An aspartate on a helix of the target, the Lactobacillus PTS sugar transporter subunit IIA, lay at the centre of the binding site, cradled by the CDR2 backbone of a nanobody. All structures and outcomes here were predicted by a model, and none was tested experimentally.

Target sequence: MDNFLIVSHGEYAKATLASCEMIAGKLSNVKAIAFKQTMNQDDLLDEIAQTAESFEQVPTIIVDIAGGTPANAALRYYCGYCWRHSSECCITLPTDSS

Starting nanobody: EVQLVESGGGLVQPGGSLRLSCAASGRTFSDYIMGWFRQAPGQEREFVALIFMGGSSADYSDSAKGRFTISRDNAKNTVYLQMNSLKPEDTGVYFCAARDIRSREYPYWGQGTQVTVSS

Residues were numbered sequentially along each chain, without an antibody scheme. The central aspartate, target Asp46, accepted backbone hydrogen bonds from binder residues 53 to 56. Further along the helix, target Gln50 met the end of CDR2, while CDR3 reached target Glu53, Tyr77 and Tyr81. Each candidate was made from the best design so far, the current lead, and compared with it.

## Candidate 1: G54I and R99S

In the binder, Gly54 made a backbone hydrogen bond to target Asp46, and Arg99 formed a salt bridge with target Glu53. Per the model, binding after G54I and R99S fell below that of the current lead, the starting design. The complex could not be placed reliably. Losing the salt bridge was a plausible cause, but the two edits could not be separated.

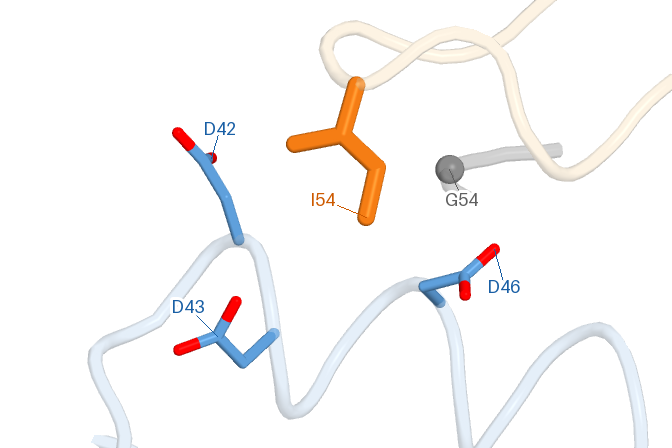
G54I near target Asp42, Asp43 and Asp46, with the old side chain gray, the new one orange and target residues blue. Each close-up shows one of several predicted models, with close polar atoms joined by dashes; a bond that most other predictions lack is treated as absent in the text.

## Candidate 2: I101L

Binder Ile101, in CDR3, rested against target Ala49 and Tyr77. Once I101L was made, the binder was predicted to grip more loosely than the current lead. Its position became uncertain. Leucine matches isoleucine in size but branches further from the backbone, so this hydrophobic patch may have been sensitive to shape.

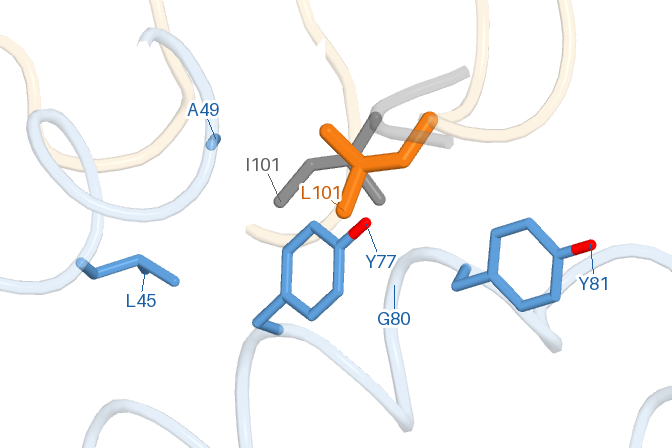
I101L with target Leu45, Ala49, Tyr77 and Tyr81.

## Candidate 3: T28D

Binder Thr28, in CDR1, had no lasting contact with the target. The predicted effect of T28D was an improvement over the current lead, and the edit was carried forward. Asp28 also lacked a steady partner. Elsewhere, binder Ile101 gained contact with target Val58, and binder Ala58 lost its backbone hydrogen bond to target Gln50. These contacts did not explain the gain, although attraction to nearby target Arg84 might have contributed.

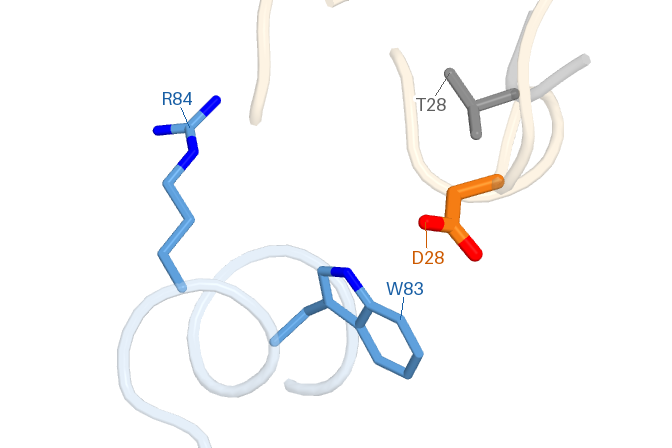
T28D with target Trp83 and Arg84.

## Candidate 4: R104I

Binder Arg104, in CDR3, formed a salt bridge with target Glu53 and hydrogen bonds to the backbone of Glu53 and Phe55. Modelled binding after R104I dropped far below that of the current lead. No dependable binding mode emerged. Isoleucine offers neither positive charge nor side-chain hydrogen bond donors, which the end of this target helix probably required.

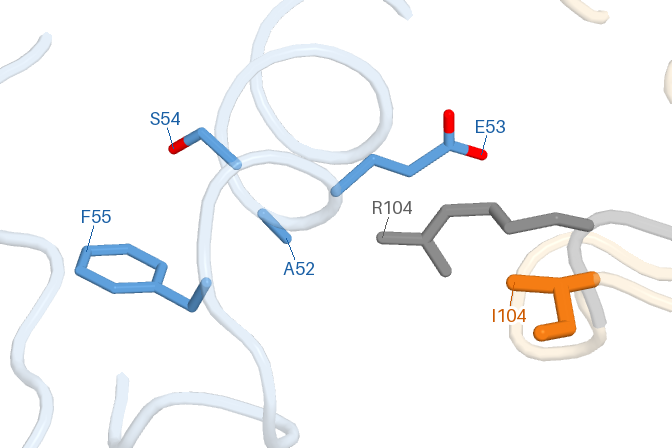
R104I with target Ala52, Glu53 and Phe55.

## Candidate 5: M53H

Binder Met53, in CDR2, lay against target Leu45 and Ala49, and its backbone bonded to target Asp46. With M53H, the binder was expected to hold the target much more loosely than the current lead did. The model did not settle on an arrangement. A rigid, polar ring probably suited this nonpolar surface less well than flexible methionine.

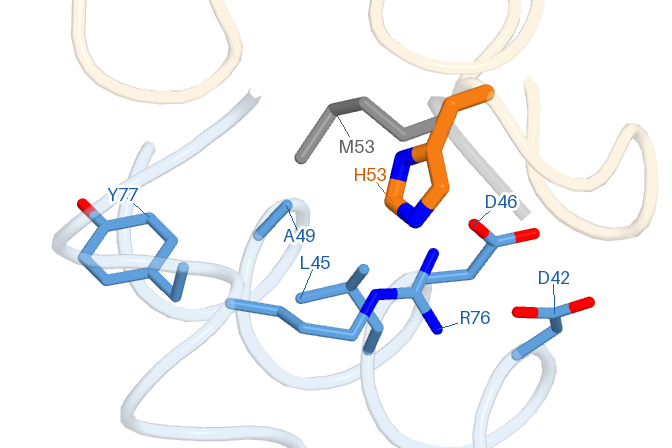
M53H with target Leu45, Asp46, Ala49 and Tyr77.

## Candidate 6: I101Y

In the current lead, binder Ile101 touched target Val58, Tyr77 and Tyr81. The computed effect of I101Y was a large reduction in binding. The new contacts could not be resolved. Tyrosine may have been too bulky, and together with the leucine result this suggested a space closely fitted to isoleucine.

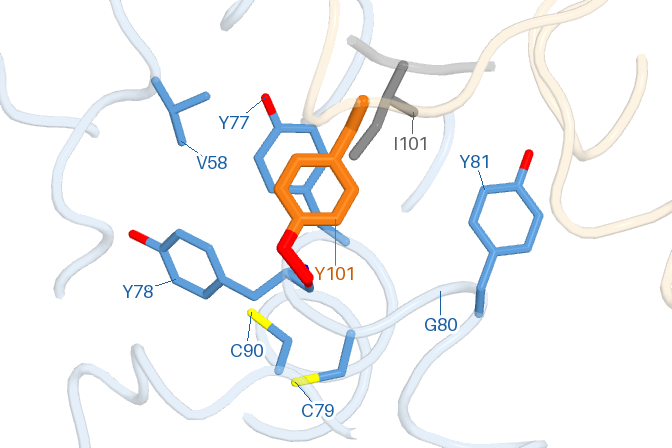
I101Y with target Val58, Tyr77, Gly80 and Tyr81.

## Candidate 7: Y32F

Binder Tyr32, in CDR1, made no persistent target contact. Per the model, binding after Y32F moved downward from the current lead. Phe32 likewise had no regular partner, and binder Ile101 lost its contact with target Val58. The missing hydroxyl may have helped position the binder's loops, but the contacts gave no direct explanation.

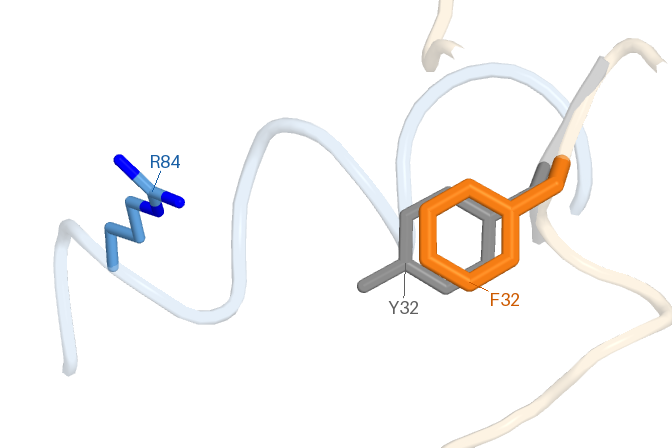
Y32F with target Arg84.

## Candidate 8: R99Y

Binder Arg99, in CDR3, paired with the carboxylate of target Glu53. Once R99Y was made, the predicted grip was far looser than that of the current lead. The binder's placement was unreliable. Because this edit stood alone, it pointed to a need for the salt bridge, which neither tyrosine nor the earlier serine could form.

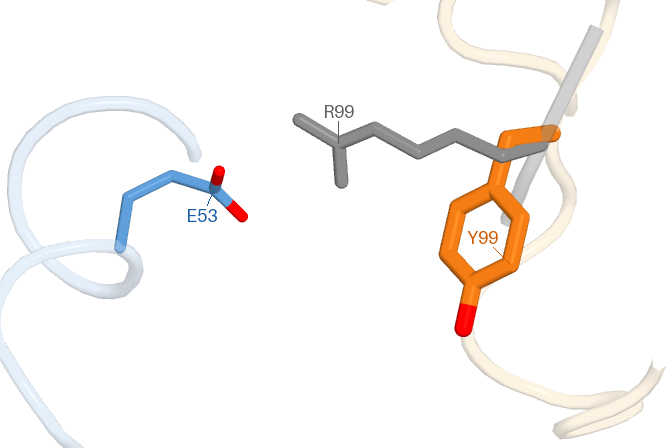
R99Y, laid onto the earlier design's pose, with target Glu53.

## Candidate 9: S56P

Binder Ser56, in CDR2, touched target Asp43 and Asp46, hydrogen-bonding to the former and, through its backbone, to the latter. The predicted effect of S56P, judged against the current lead, was a severe reduction. No clear complex was obtained. Proline lacks both the hydroxyl and the backbone NH, and it probably disrupted the cradle around target Asp46.

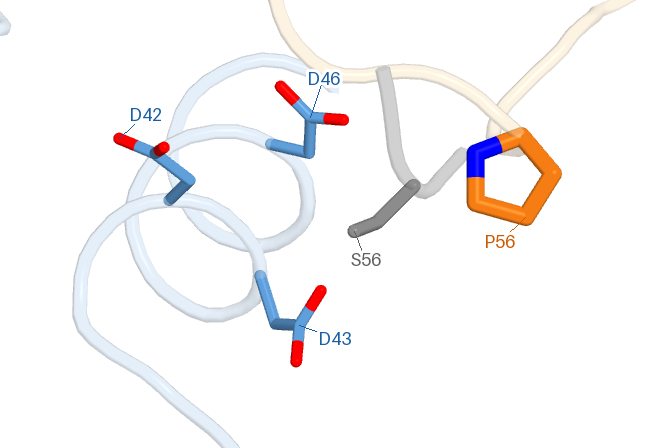
S56P with target Asp42, Asp43 and Asp46.

## Candidate 10: F52I

Binder Phe52, in CDR2, lay across target Asp46, Ala49, Gln50 and Glu53. Modelled binding after F52I fell steeply from the current lead. The model could not locate the binder with confidence. A smaller, branched side chain probably could not cover this helix face as a flat ring did.

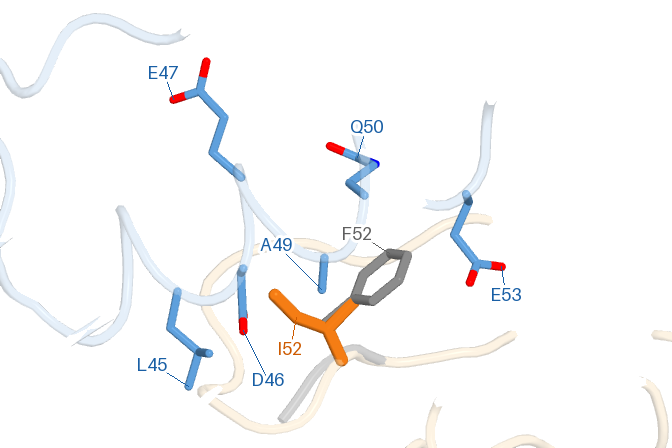
F52I, laid onto the earlier design's pose, with target Asp46, Ala49, Gln50 and Glu53.

## Candidate 11: G54E and R102L

Binder Gly54 bonded to target Asp46 through its backbone, and binder Arg102, in CDR3, leaned on target Tyr81. With G54E and R102L, the binder was expected to grip far more weakly than the current lead. The interface was left undefined. Glutamate may have been repelled by target Asp42 and Asp46, but the loss of Arg102 could equally have been responsible.

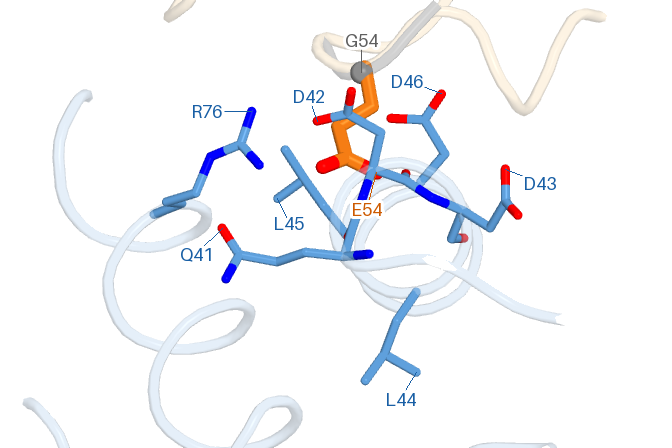
G54E, laid onto the earlier design's pose, with target Asp42, Asp43, Asp46 and Arg76.

## Candidate 12: G54D and S57V

Binder Gly54 and Ser57 both made backbone hydrogen bonds to target Asp46, and Ser57 also sat against it. The computed effect of G54D with S57V was a large loss relative to the current lead. No trustworthy pose was found. Added negative charge beside the target's aspartates or a branched valine in the loop could each have disturbed binding.

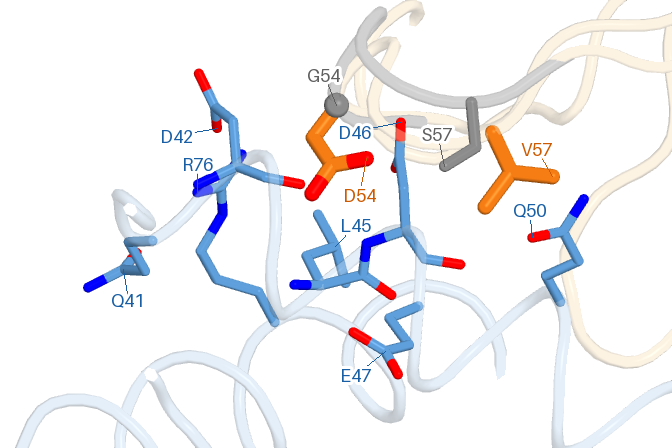
G54D and S57V, laid onto the earlier design's pose, with target Asp42, Asp46 and Gln50.

## Candidate 13: G54Y

Binder Gly54 still reached target Asp46 only through its backbone. Per the model, binding after G54Y rose above that of the current lead, and the edit was retained alongside T28D.

Tyr54 kept the backbone bond, lay against target Asp42 and Asp46, and hydrogen-bonded to target Arg76. Binder Ser57 and Ala58 gained hydrogen bonds to target Gln50, while Ser57 lost its backbone bond to Asp46 and binder Ile101 lost contact with target Val58. The uncharged ring probably helped by covering more surface and carrying a hydroxyl out to the arginine. Bulk alone was therefore unlikely to explain the earlier results at this position.

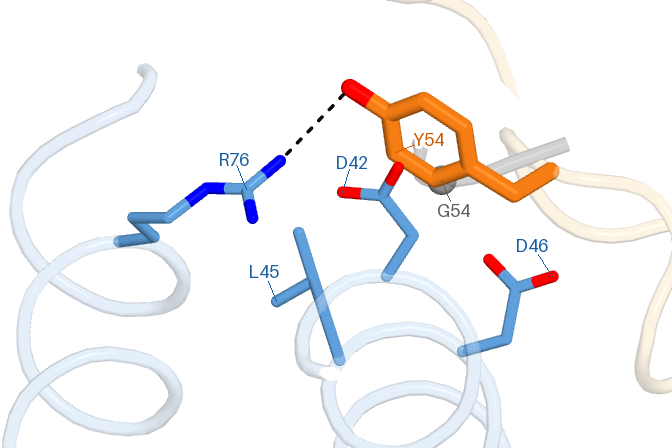
G54Y with target Asp42, Leu45, Asp46 and Arg76.

## Candidate 14: F52G and G55A

Binder Phe52 covered the target helix from Asp46 to Glu53, and the backbone of binder Gly55 bonded to target Asp46. Once F52G and G55A were made, the predicted hold was much looser than that of the current lead. The binder had no well-defined position. Removing the ring probably left a gap, although alanine might also have strained the turn.

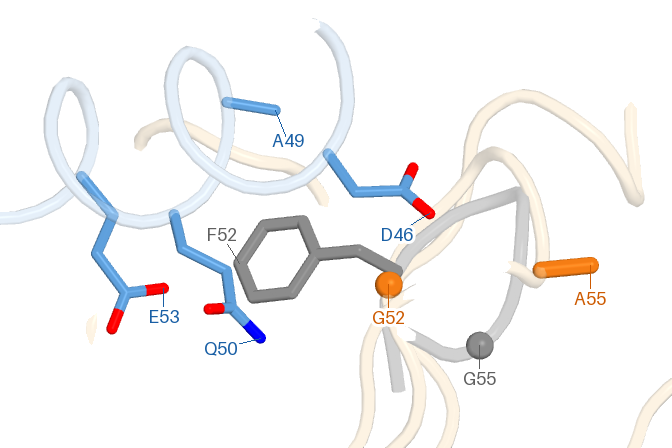
F52G and G55A with target Asp46, Ala49, Gln50 and Glu53.

## Candidate 15: S56N and R99E

Binder Ser56 hydrogen-bonded to target Asp43 and Asp46, and binder Arg99 formed its salt bridge with target Glu53. The modelled effect of S56N with R99E was a sharp reduction from the current lead. The docking became uncertain. Charge reversal opposite Glu53 was a likely cause, consistent with the other edits at position 99, but the role of asparagine remained unknown.

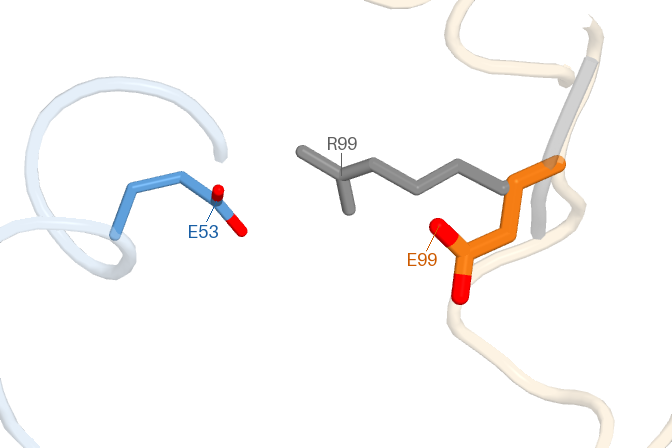
R99E, laid onto the earlier design's pose, with target Glu53.

## Candidate 16: F52N

The ring of binder Phe52 contacted target Asp46, Ala49, Gln50 and Glu53. Predicted binding after F52N sank well below that of the current lead. No contacts could be assigned with confidence. Although several of these neighbours were polar, a small amide apparently could not replace a broad aromatic surface.

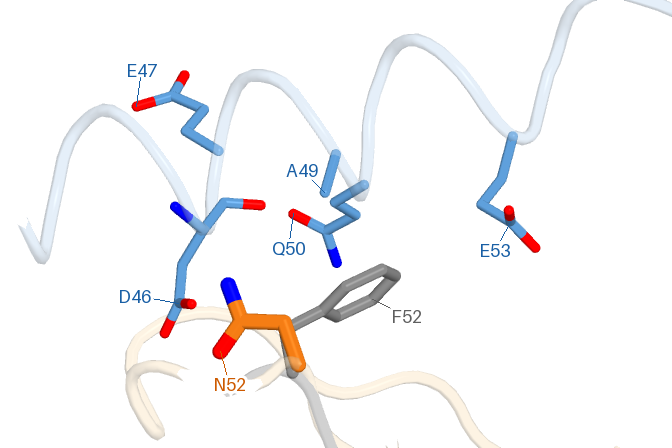
F52N, laid onto the earlier design's pose, with target Asp46, Ala49, Gln50 and Glu53.

## Candidate 17: F52Y and D100H

Binder Phe52 spanned the same helix face, and binder Asp100, in CDR3, touched target Tyr81. With F52Y and D100H, the binder was predicted to grip more tightly than the current lead, and both edits were kept. Tyr52 and His100 preserved their predecessors' contacts, and binder Arg102 gained a hydrogen bond to the backbone of target Tyr77. The hydroxyl may have suited the polar surroundings, or histidine may have fitted Tyr81 better, but neither edit was tested alone.

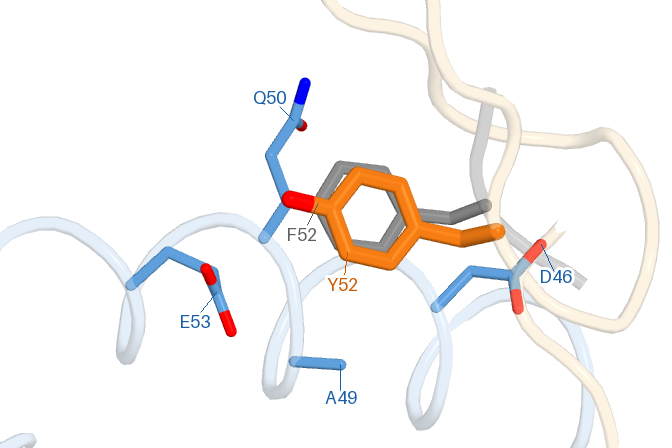
F52Y with target Asp46, Ala49, Gln50 and Glu53.

## The resulting design

Candidate 17, carrying T28D, F52Y, G54Y and D100H, was the best overall. It was predicted to bind far better than the starting design, with moderate confidence in the interface. In this complex CDR1 also engaged the target: binder Asp28 hydrogen-bonded to target His85, and binder Ser30 and Asp31 met target Arg84.

Final nanobody: EVQLVESGGGLVQPGGSLRLSCAASGRDFSDYIMGWFRQAPGQEREFVALIYMYGSSADYSDSAKGRFTISRDNAKNTVYLQMNSLKPEDTGVYFCAARHIRSREYPYWGQGTQVTVSS

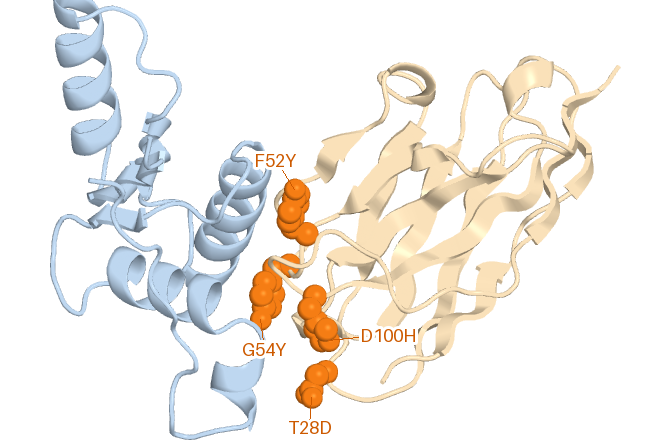
The whole final complex, with the target pale blue, the binder pale orange and side chains differing from the start as orange spheres.

## What the predictions favored

The predictions favored a CDR2 backbone free to hydrogen-bond to target Asp46, with an aromatic ring at binder position 52 across the helix, methionine at 53 against target Leu45, and tyrosine at 54 reaching target Arg76. In CDR3, they favored arginines at 99 and 104 facing target Glu53, and isoleucine at 101 beside target Ala49 and Tyr77. Aspartate at 28 and tyrosine at 32 were preferred for less clear reasons, while Tyr52 and His100 were supported only as a pair.

The predictions argued against removing the ring at binder position 52 or either charge facing target Glu53, and against histidine at 53, proline at 56, and leucine or tyrosine at 101. Acidic side chains at 54 also looked unfavorable, although they were tried only alongside other edits.